# Fitting a minibinder to aminoalkylphosphonate N-acetyltransferase

The site on aminoalkylphosphonate N-acetyltransferase from Bacillota poses a mixed chemical problem. An exposed strand and the ends of helices offer backbone groups for hydrogen bonding, while nonpolar side chains lie among polar and charged ones. A binder has to cover the greasy patches while replacing the hydrogen bonds that buried polar groups would otherwise make with water.

Target sequence: MLRSLTLADMSAIRHINDVSLGYPVTLETTEKQFQKIAQNPKHMLRGFEDHSSQQIIGYVHAEVYESLYSEAGLNVLALAVLPNFQGLGIGKALMQGLEEQAKVAGFAFIRLNSGSHRKEAHAFYQQLGYKGDKTQLRFIKEL

Starting minibinder, 81 residues: MLIRPNKKGSYAMSVTVYDEDGKVTLAAWVFIYLDEPISKILAFAVDKDNTFYLLIEKESGKRVLYKGDAITEEVEKIAEN

The two are predicted to dock like this:
Amino acid sequence: MLRSLTLADMSAIRHINDVSLGYPVTLETTEKQFQKIAQNPKHMLRGFEDHSSQQIIGYVHAEVYESLYSEAGLNVLALAVLPNFQGLGIGKALMQGLEEQAKVAGFAFIRLNSGSHRKEAHAFYQQLGYKGDKTQLRFIKEL
Amino acid sequence: MLIRPNKKGSYAMSVTVYDEDGKVTLAAWVFIYLDEPISKILAFAVDKDNTFYLLIEKESGKRVLYKGDAITEEVEKIAEN
Repeated sequence: MLRSLTLADMSAIRHINDVSLGYPVTLETTEKQFQKIAQNPKHMLRGFEDHSSQQIIGYVHAEVYESLYSEAGLNVLALAVLPNFQGLGIGKALMQGLEEQAKVAGFAFIRLNSGSHRKEAHAFYQQLGYKGDKTQLRFIKEL
Repeated sequence: MLIRPNKKGSYAMSVTVYDEDGKVTLAAWVFIYLDEPISKILAFAVDKDNTFYLLIEKESGKRVLYKGDAITEEVEKIAEN
């Protein structure tokens, strides 16, 4: 079941980020970021609740994507589903829910980056109609 | 709460719920349909069960009251004058 995320869900979100995305952070960090992100109207969070456990087993996080040369769209910052729940259409439900929200809100597109090594994710997005038409290098500098 | 106009008839609204200590407990995105633009927001309230009420005035001067659930992100029009 798709639903909004609560502060109580952050324990499940922390776990998903650790085991599905490889980002092991403390619950304290996850809750601190939730406090910031939840108050930002340019960010959207949605979870998928497992009926039997009432736990969040997948989530999507997107931000408004603006530039001086395009209409506004969405950038997907995270899409993750617990490994034991993959292959059950949960990722598709999360993305299609986001697409429906984006259409109603009037956003022109949804875009995302996916690591070049994540071939299963690439196939997943292509099956949903996303065009994998560009490659880019990520440049990062710690400050 | 922020309301963003888009293509004809739709508004996107963020709903943020706070506890007594000022911590955010819930964040939702909700969508409402109107047949004309909003001229002003008259009232907004969220109760302890995460039910919200939104009263708006349309450019015609008519008023619409919405009731919604911030968890399911569902909303319904419950009155219009």

All structures here, and all judgments of stronger, weaker or unchanged binding, are computed rather than measured. Each mutant is built from and compared with the working design, the best design up to that point.

## 1. V to L at position 24, E to Q at position 73

The binder's V24, in a loop, rests against target A38 and Q39 and hydrogen-bonds through its backbone to target Q35. Binder E73, on strand 7, touches target S4, forms a salt bridge with R46 and hydrogen-bonds to Q101.

The predicted affinity is about level, so the starting sequence remains the working design.

The longer leucine also reaches target F34, while glutamine trades the salt bridge for a hydrogen bond and loses the link to target Q101. Gains and losses may cancel, or neither may matter much.

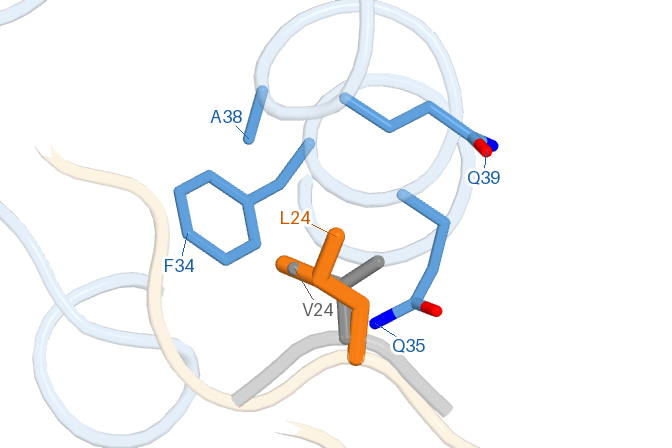
V to L at position 24 beside target F34, Q35, A38 and Q39, with the old side chain gray, the new one orange and target residues blue. Throughout, dashed lines are the polar contacts of just the one model drawn; only those that persist from model to model count as bonds in the text.

## 2. V to A at position 24, A to L at position 70

Binder V24 lies against target A38 and Q39. Binder A70, in another loop, makes a backbone hydrogen bond to target S4.

This pair is predicted to leave the binder holding the target more tightly, and both edits carry forward.

Alanine gives up the valine's packing but keeps the backbone bond to target Q35, and leucine keeps the bond to target S4. These contacts do not explain the gain, and neither edit can be credited alone.

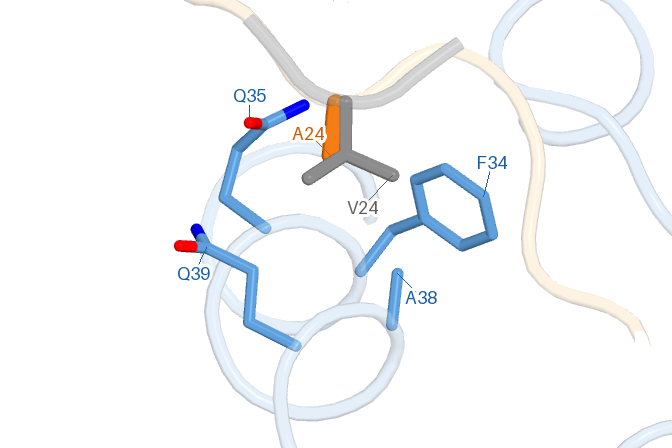
V to A at position 24, with target F34, Q35, A38 and Q39.

## 3. L to Y at position 2

Binder L2, on strand 1, sits against target P41, a loop proline.

In the model, this mutant behaves much like the working design, and the edit is set aside.

Tyrosine meets the same proline and finds no further partner. Either an aliphatic or an aromatic side chain seems able to cover that nonpolar ring.

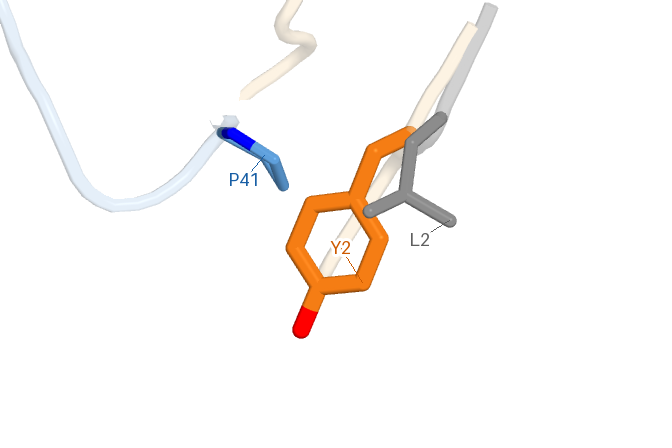
L to Y at position 2, next to target P41.

## 4. Y to F at position 11

Binder Y11, on strand 2, has no lasting contact with the target. The edit removes only its hydroxyl group.

The result is a gain in predicted affinity, and F11 joins the working design.

Phenylalanine only grazes target V104, but neighboring contacts shift. Binder R4 now touches target A105 and binder N6 bonds to the backbone of target K103, while binder S10 loses its bond to target V104. The benefit may be indirect, with the less polar ring changing how the sheet settles against this helix.

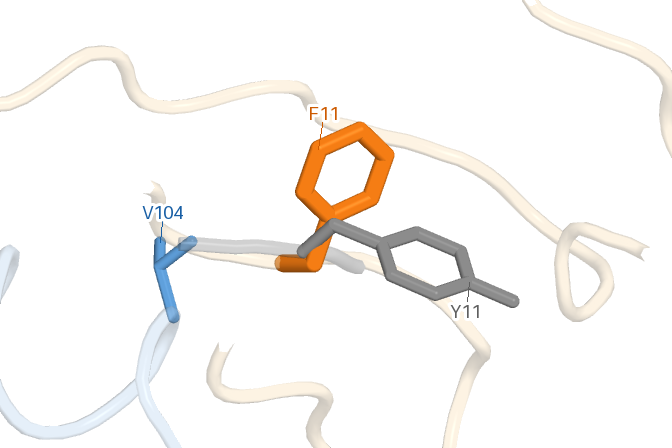
Y to F at position 11, near target V104.

## 5. L to P at position 26, I to V at position 71

Binder L26, on strand 3, brushes target S4, L5, T6 and F34. The binder's loop residue I71 leans on target R3 and pairs its backbone with that of target S4.

These edits are expected to leave binding far weaker, and neither is kept.

The complex cannot be modelled reliably, so the new contacts are unknown. Proline is a plausible cause: it lacks an amide hydrogen and could distort the strand between binder T25 and A27, which both pair with the target's backbone. The valine may contribute too.

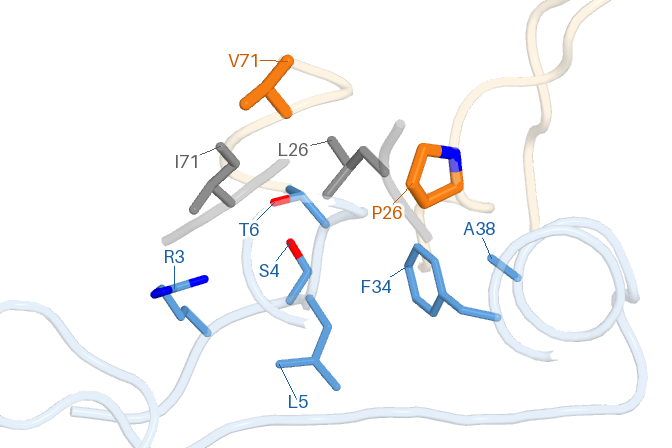
L to P at position 26 and I to V at position 71, with target R3, S4, L5, T6 and F34.

## 6. S to T at position 14, Y to A at position 33

Binder S14, on strand 2, touches target P41. Binder Y33, in a loop, hydrogen-bonds to target E100 and lies against V104.

The mutant is modelled as a severely compromised binder and is dropped.

Threonine still meets target P41, but alanine hardly reaches V104. Strand 1 also rearranges its contacts, with binder L2 leaving target P41 and binder R4 leaving target A105 and F107. Crowding by threonine's added methyl, loss of the aromatic ring, or both could be responsible.

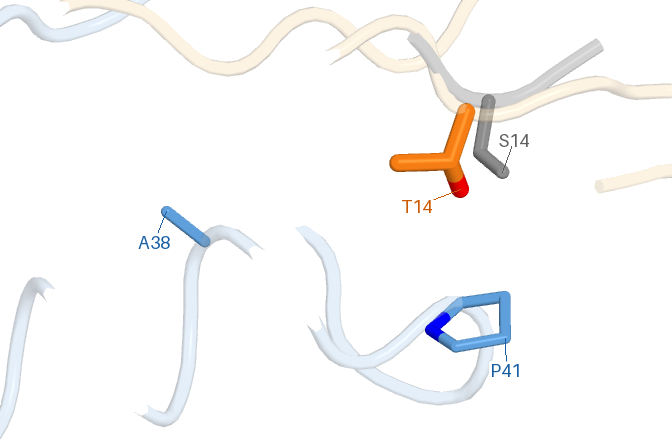
S to T at position 14, with target A38 and P41.

## 7. I to H at position 71

Binder I71 rests on target R3 and shares a backbone hydrogen bond with target S4.

Predicted affinity falls, so isoleucine stays.

Histidine preserves both contacts and adds a backbone bond to target S4, yet elsewhere the binder loses contacts with target K103, Q39 and F34. A flat, polar ring may suit this spot less well than a branched hydrocarbon does, subtly altering how the binder sits.

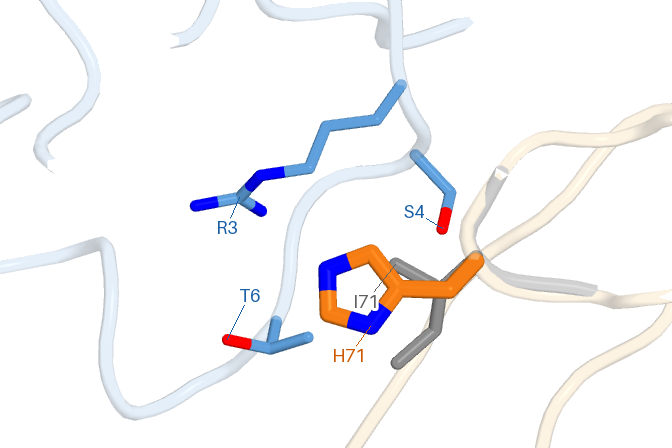
I to H at position 71, with target R3, S4 and T6.

## 8. L to Y at position 2, P to R at position 5

Both positions lie on the binder's strand 1, where L2 covers target P41 and P5 skims target V104, A105 and G106.

Together the edits are predicted to tighten binding, and both enter the working design.

Tyrosine now spans target P41 and K42. The new arginine makes only light contact, but its neighbor, binder R4, gains hydrogen bonds to the backbone of target A105 and G106. Binder W29 loses its bond to target H43.

Removing proline may free the strand to position R4 at the end of the target helix, where exposed carbonyls suit a positively charged donor. Tyrosine alone makes little difference in mutant 3, which points to position 5 or the combination, although that comparison uses an earlier background.

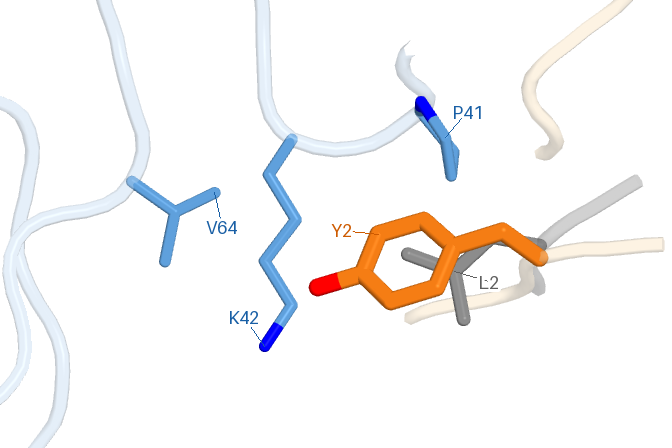
L to Y at position 2, with target P41, K42 and V64.

## 9. A to I at position 12, W to L at position 29

Binder A12, on strand 2, faces target A105. Binder W29, on strand 3, lies against target M44.

This mutant behaves as a weaker binder in the prediction, and both edits are discarded.

Isoleucine contacts target Q101 and V104 in place of A105, while leucine still reaches target M44. Position 12 may lack room for the larger residue, or leucine may cover less surface than tryptophan.

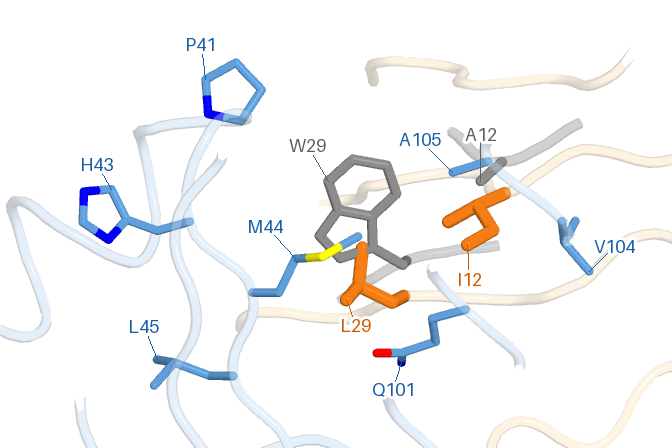
A to I at position 12 and W to L at position 29, with target residues including M44, Q101, V104 and A105.

## 10. A to V at position 12

Here binder A12, whose methyl group meets target A105, changes alone.

The edit brings a loss of predicted affinity, and alanine is retained.

Valine still touches target A105 and new hydrogen bonds appear elsewhere, but binder A27 parts from target F34. Together with mutant 9, this suggests that sheet and helix approach too closely here to fit a branched side chain comfortably.

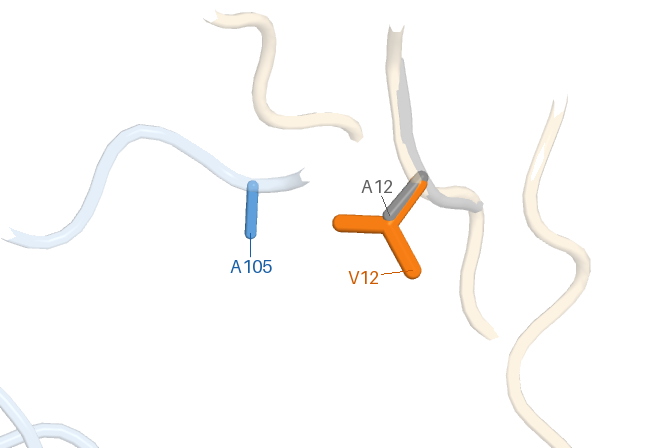
A to V at position 12, opposite target A105.

## 11. A to P at position 45

Binder A45, on strand 4, makes no persistent contact with the target.

The edit is expected to leave binding about as tight as before, and it is not adopted.

Proline also stays clear of the target, with minor contact changes elsewhere. Its distance from the interface probably helps explain the tolerance.

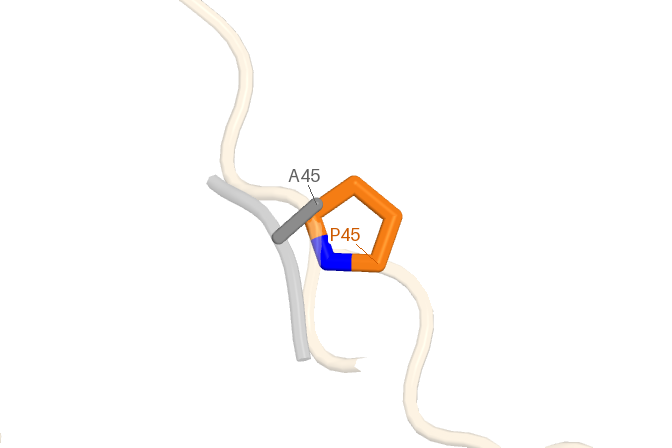
A to P at position 45, with no target residue near enough to draw.

## 12. R to L at position 4, S to V at position 14

Binder R4 bonds to the backbone of target A105 and G106 and lies against A105 and F107. Binder S14 touches target P41.

The computed result is a much poorer binder, so the working design stands.

Both new side chains keep the old packing partners, but leucine cannot supply arginine's hydrogen bonds. Valine, like threonine, branches at the beta carbon, next to the backbone, and may crowd target P41. Either edit could account for the drop.

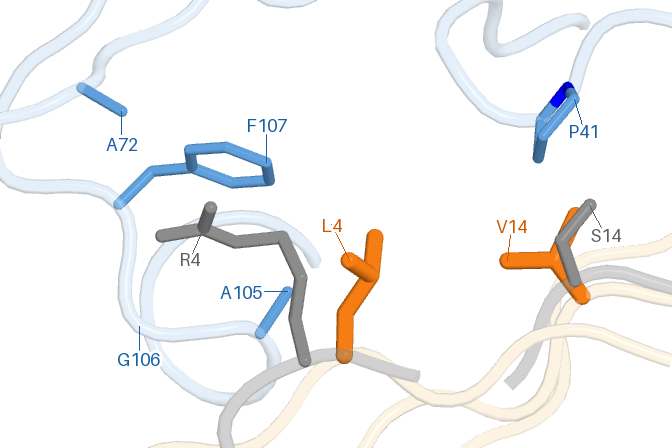
R to L at position 4 and S to V at position 14, with target P41, A105, G106 and F107.

## 13. T to I at position 25, A to M at position 27

On strand 3, binder T25 and A27 pair with the backbone of target L7 and L5, respectively. The alanine also touches target F34 and A38.

Predicted affinity is essentially unchanged, and neither edit carries forward.

Both backbone bonds survive, as they need no particular side chain. Methionine additionally reaches target I37, H43 and L45, while binder R4 loses its bond to target G106. That loss, or the cost of immobilizing a flexible side chain, may offset the extra packing.

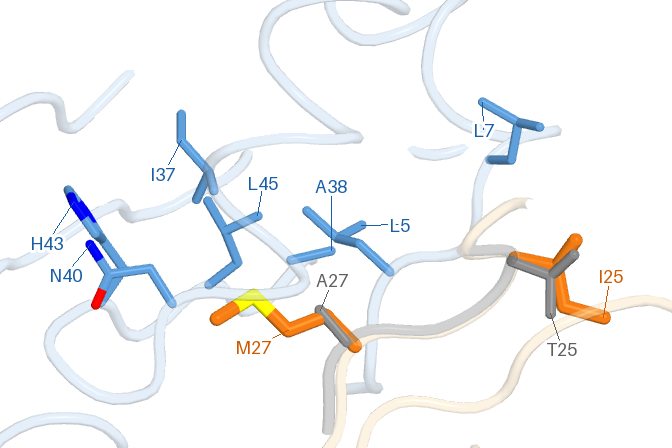
A to M at position 27 and T to I at position 25, with target L5, L7, I37, A38, H43 and L45.

## 14. F to M at position 31

Binder F31, on strand 3, nestles among target M44, Q101 and V104.

The binder is predicted to hold on about as tightly, and phenylalanine remains.

Methionine keeps target Q101 and V104 and exchanges M44 for E100. A sizable nonpolar side chain appears sufficient here, with or without a ring.

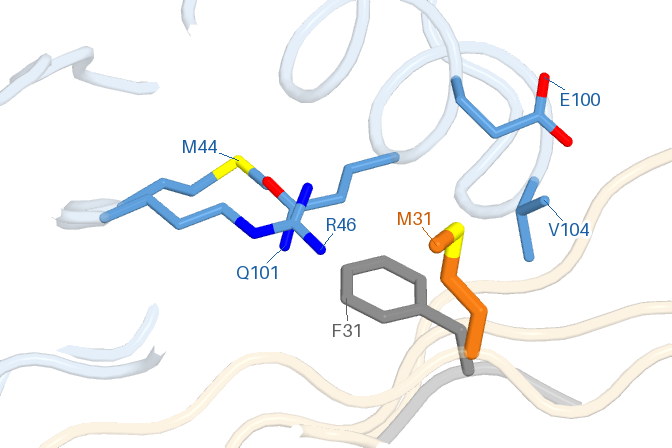
F to M at position 31, with target M44, E100, Q101 and V104.

## 15. S to I at position 14, A to E at position 24

Binder S14 meets target P41, and binder A24 bonds through its backbone to target Q35.

The mutant is modelled as a far weaker binder and is rejected.

Isoleucine stays on target P41, and glutamate adds packing against target Q35 and Q39, but binder R4 loses its hydrogen bonds to target A105 and G106. As in mutants 6 and 12, a branch at position 14 may push the surfaces out of alignment, though the new negative charge could also be costly.

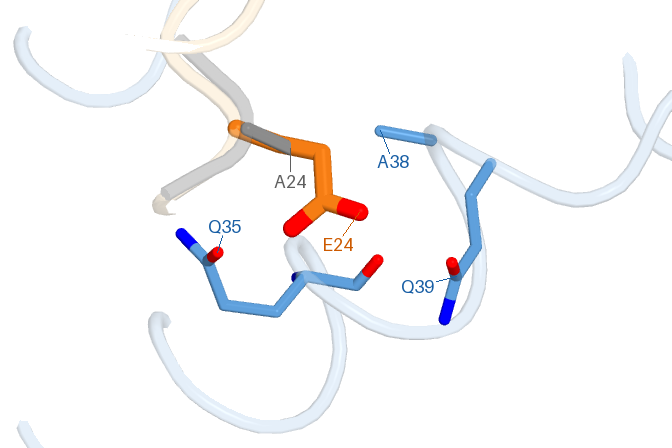
A to E at position 24, with target Q35, A38 and Q39.

## 16. K to V at position 23, E to W at position 73

Binder K23, in a loop, lies against target L7. Binder E73 hydrogen-bonds to target S4 and forms a salt bridge with R46.

Predicted affinity comes out on a par with the working design, which is kept.

Valine only brushes target L7 and Q35. Tryptophan spreads over target L2, R3, S4, R46 and Q101 and still bonds to S4, so broader packing may compensate for the missing salt bridge.

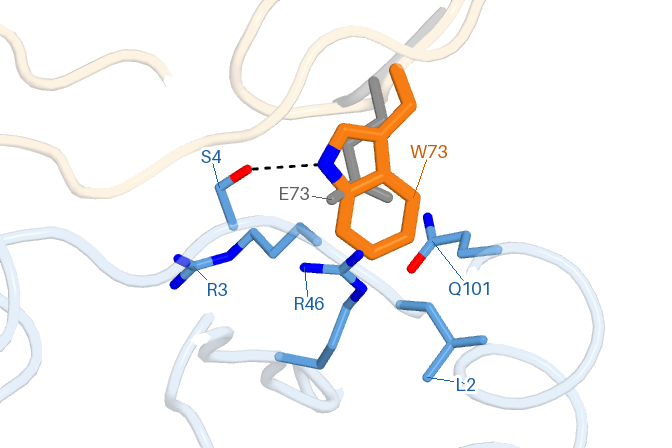
E to W at position 73, with target L2, R3, S4, R46 and Q101.

## What this target wants from a binder

The best design overall is mutant 8, predicted to bind far better than the start. It carries L to Y at position 2, P to R at position 5, Y to F at position 11, V to A at position 24 and A to L at position 70.

Final sequence: MYIRRNKKGSFAMSVTVYDEDGKATLAAWVFIYLDEPISKILAFAVDKDNTFYLLIEKESGKRVLYKGDLITEEVEKIAEN

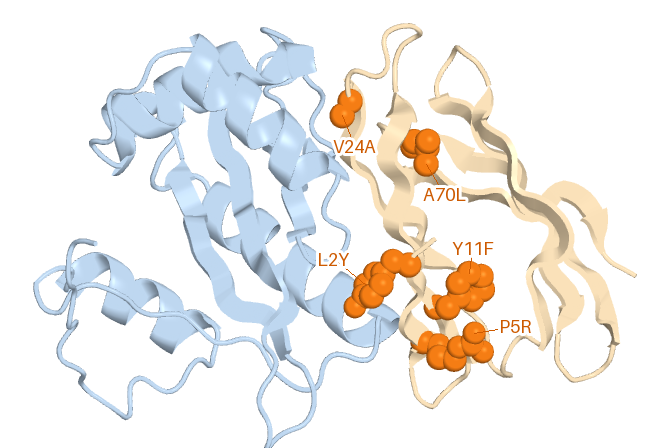
The whole final complex, with the target pale blue, the binder pale orange and side chains that differ from the start as orange spheres.

The predictions favor an interface built on backbone pairing, from binder positions 25, 27 and 71 to target L7, L5 and S4. Around it, they favor nonpolar cover: tyrosine or leucine at position 2 over target P41, phenylalanine or methionine at 31 against target V104, and isoleucine rather than histidine at 71. Tryptophan at 29 and tyrosine at 33 seem worth keeping, as does arginine at 4 for its bonds to the end of the target helix, although each is replaced only alongside another edit.

Toward the edges, the predictions prefer phenylalanine to tyrosine at position 11, and they favor binder A24 with L70 and binder Y2 with R5. Position 73 appears to accept glutamate, glutamine or tryptophan.

Where the binder's sheet comes close to the target, the predictions favor small residues: alanine at 12 opposite target A105 and, on the evidence of paired edits, serine at 14 opposite target P41. They argue against beta-branched side chains at either position and, more tentatively, against proline within the strand that pairs with the target.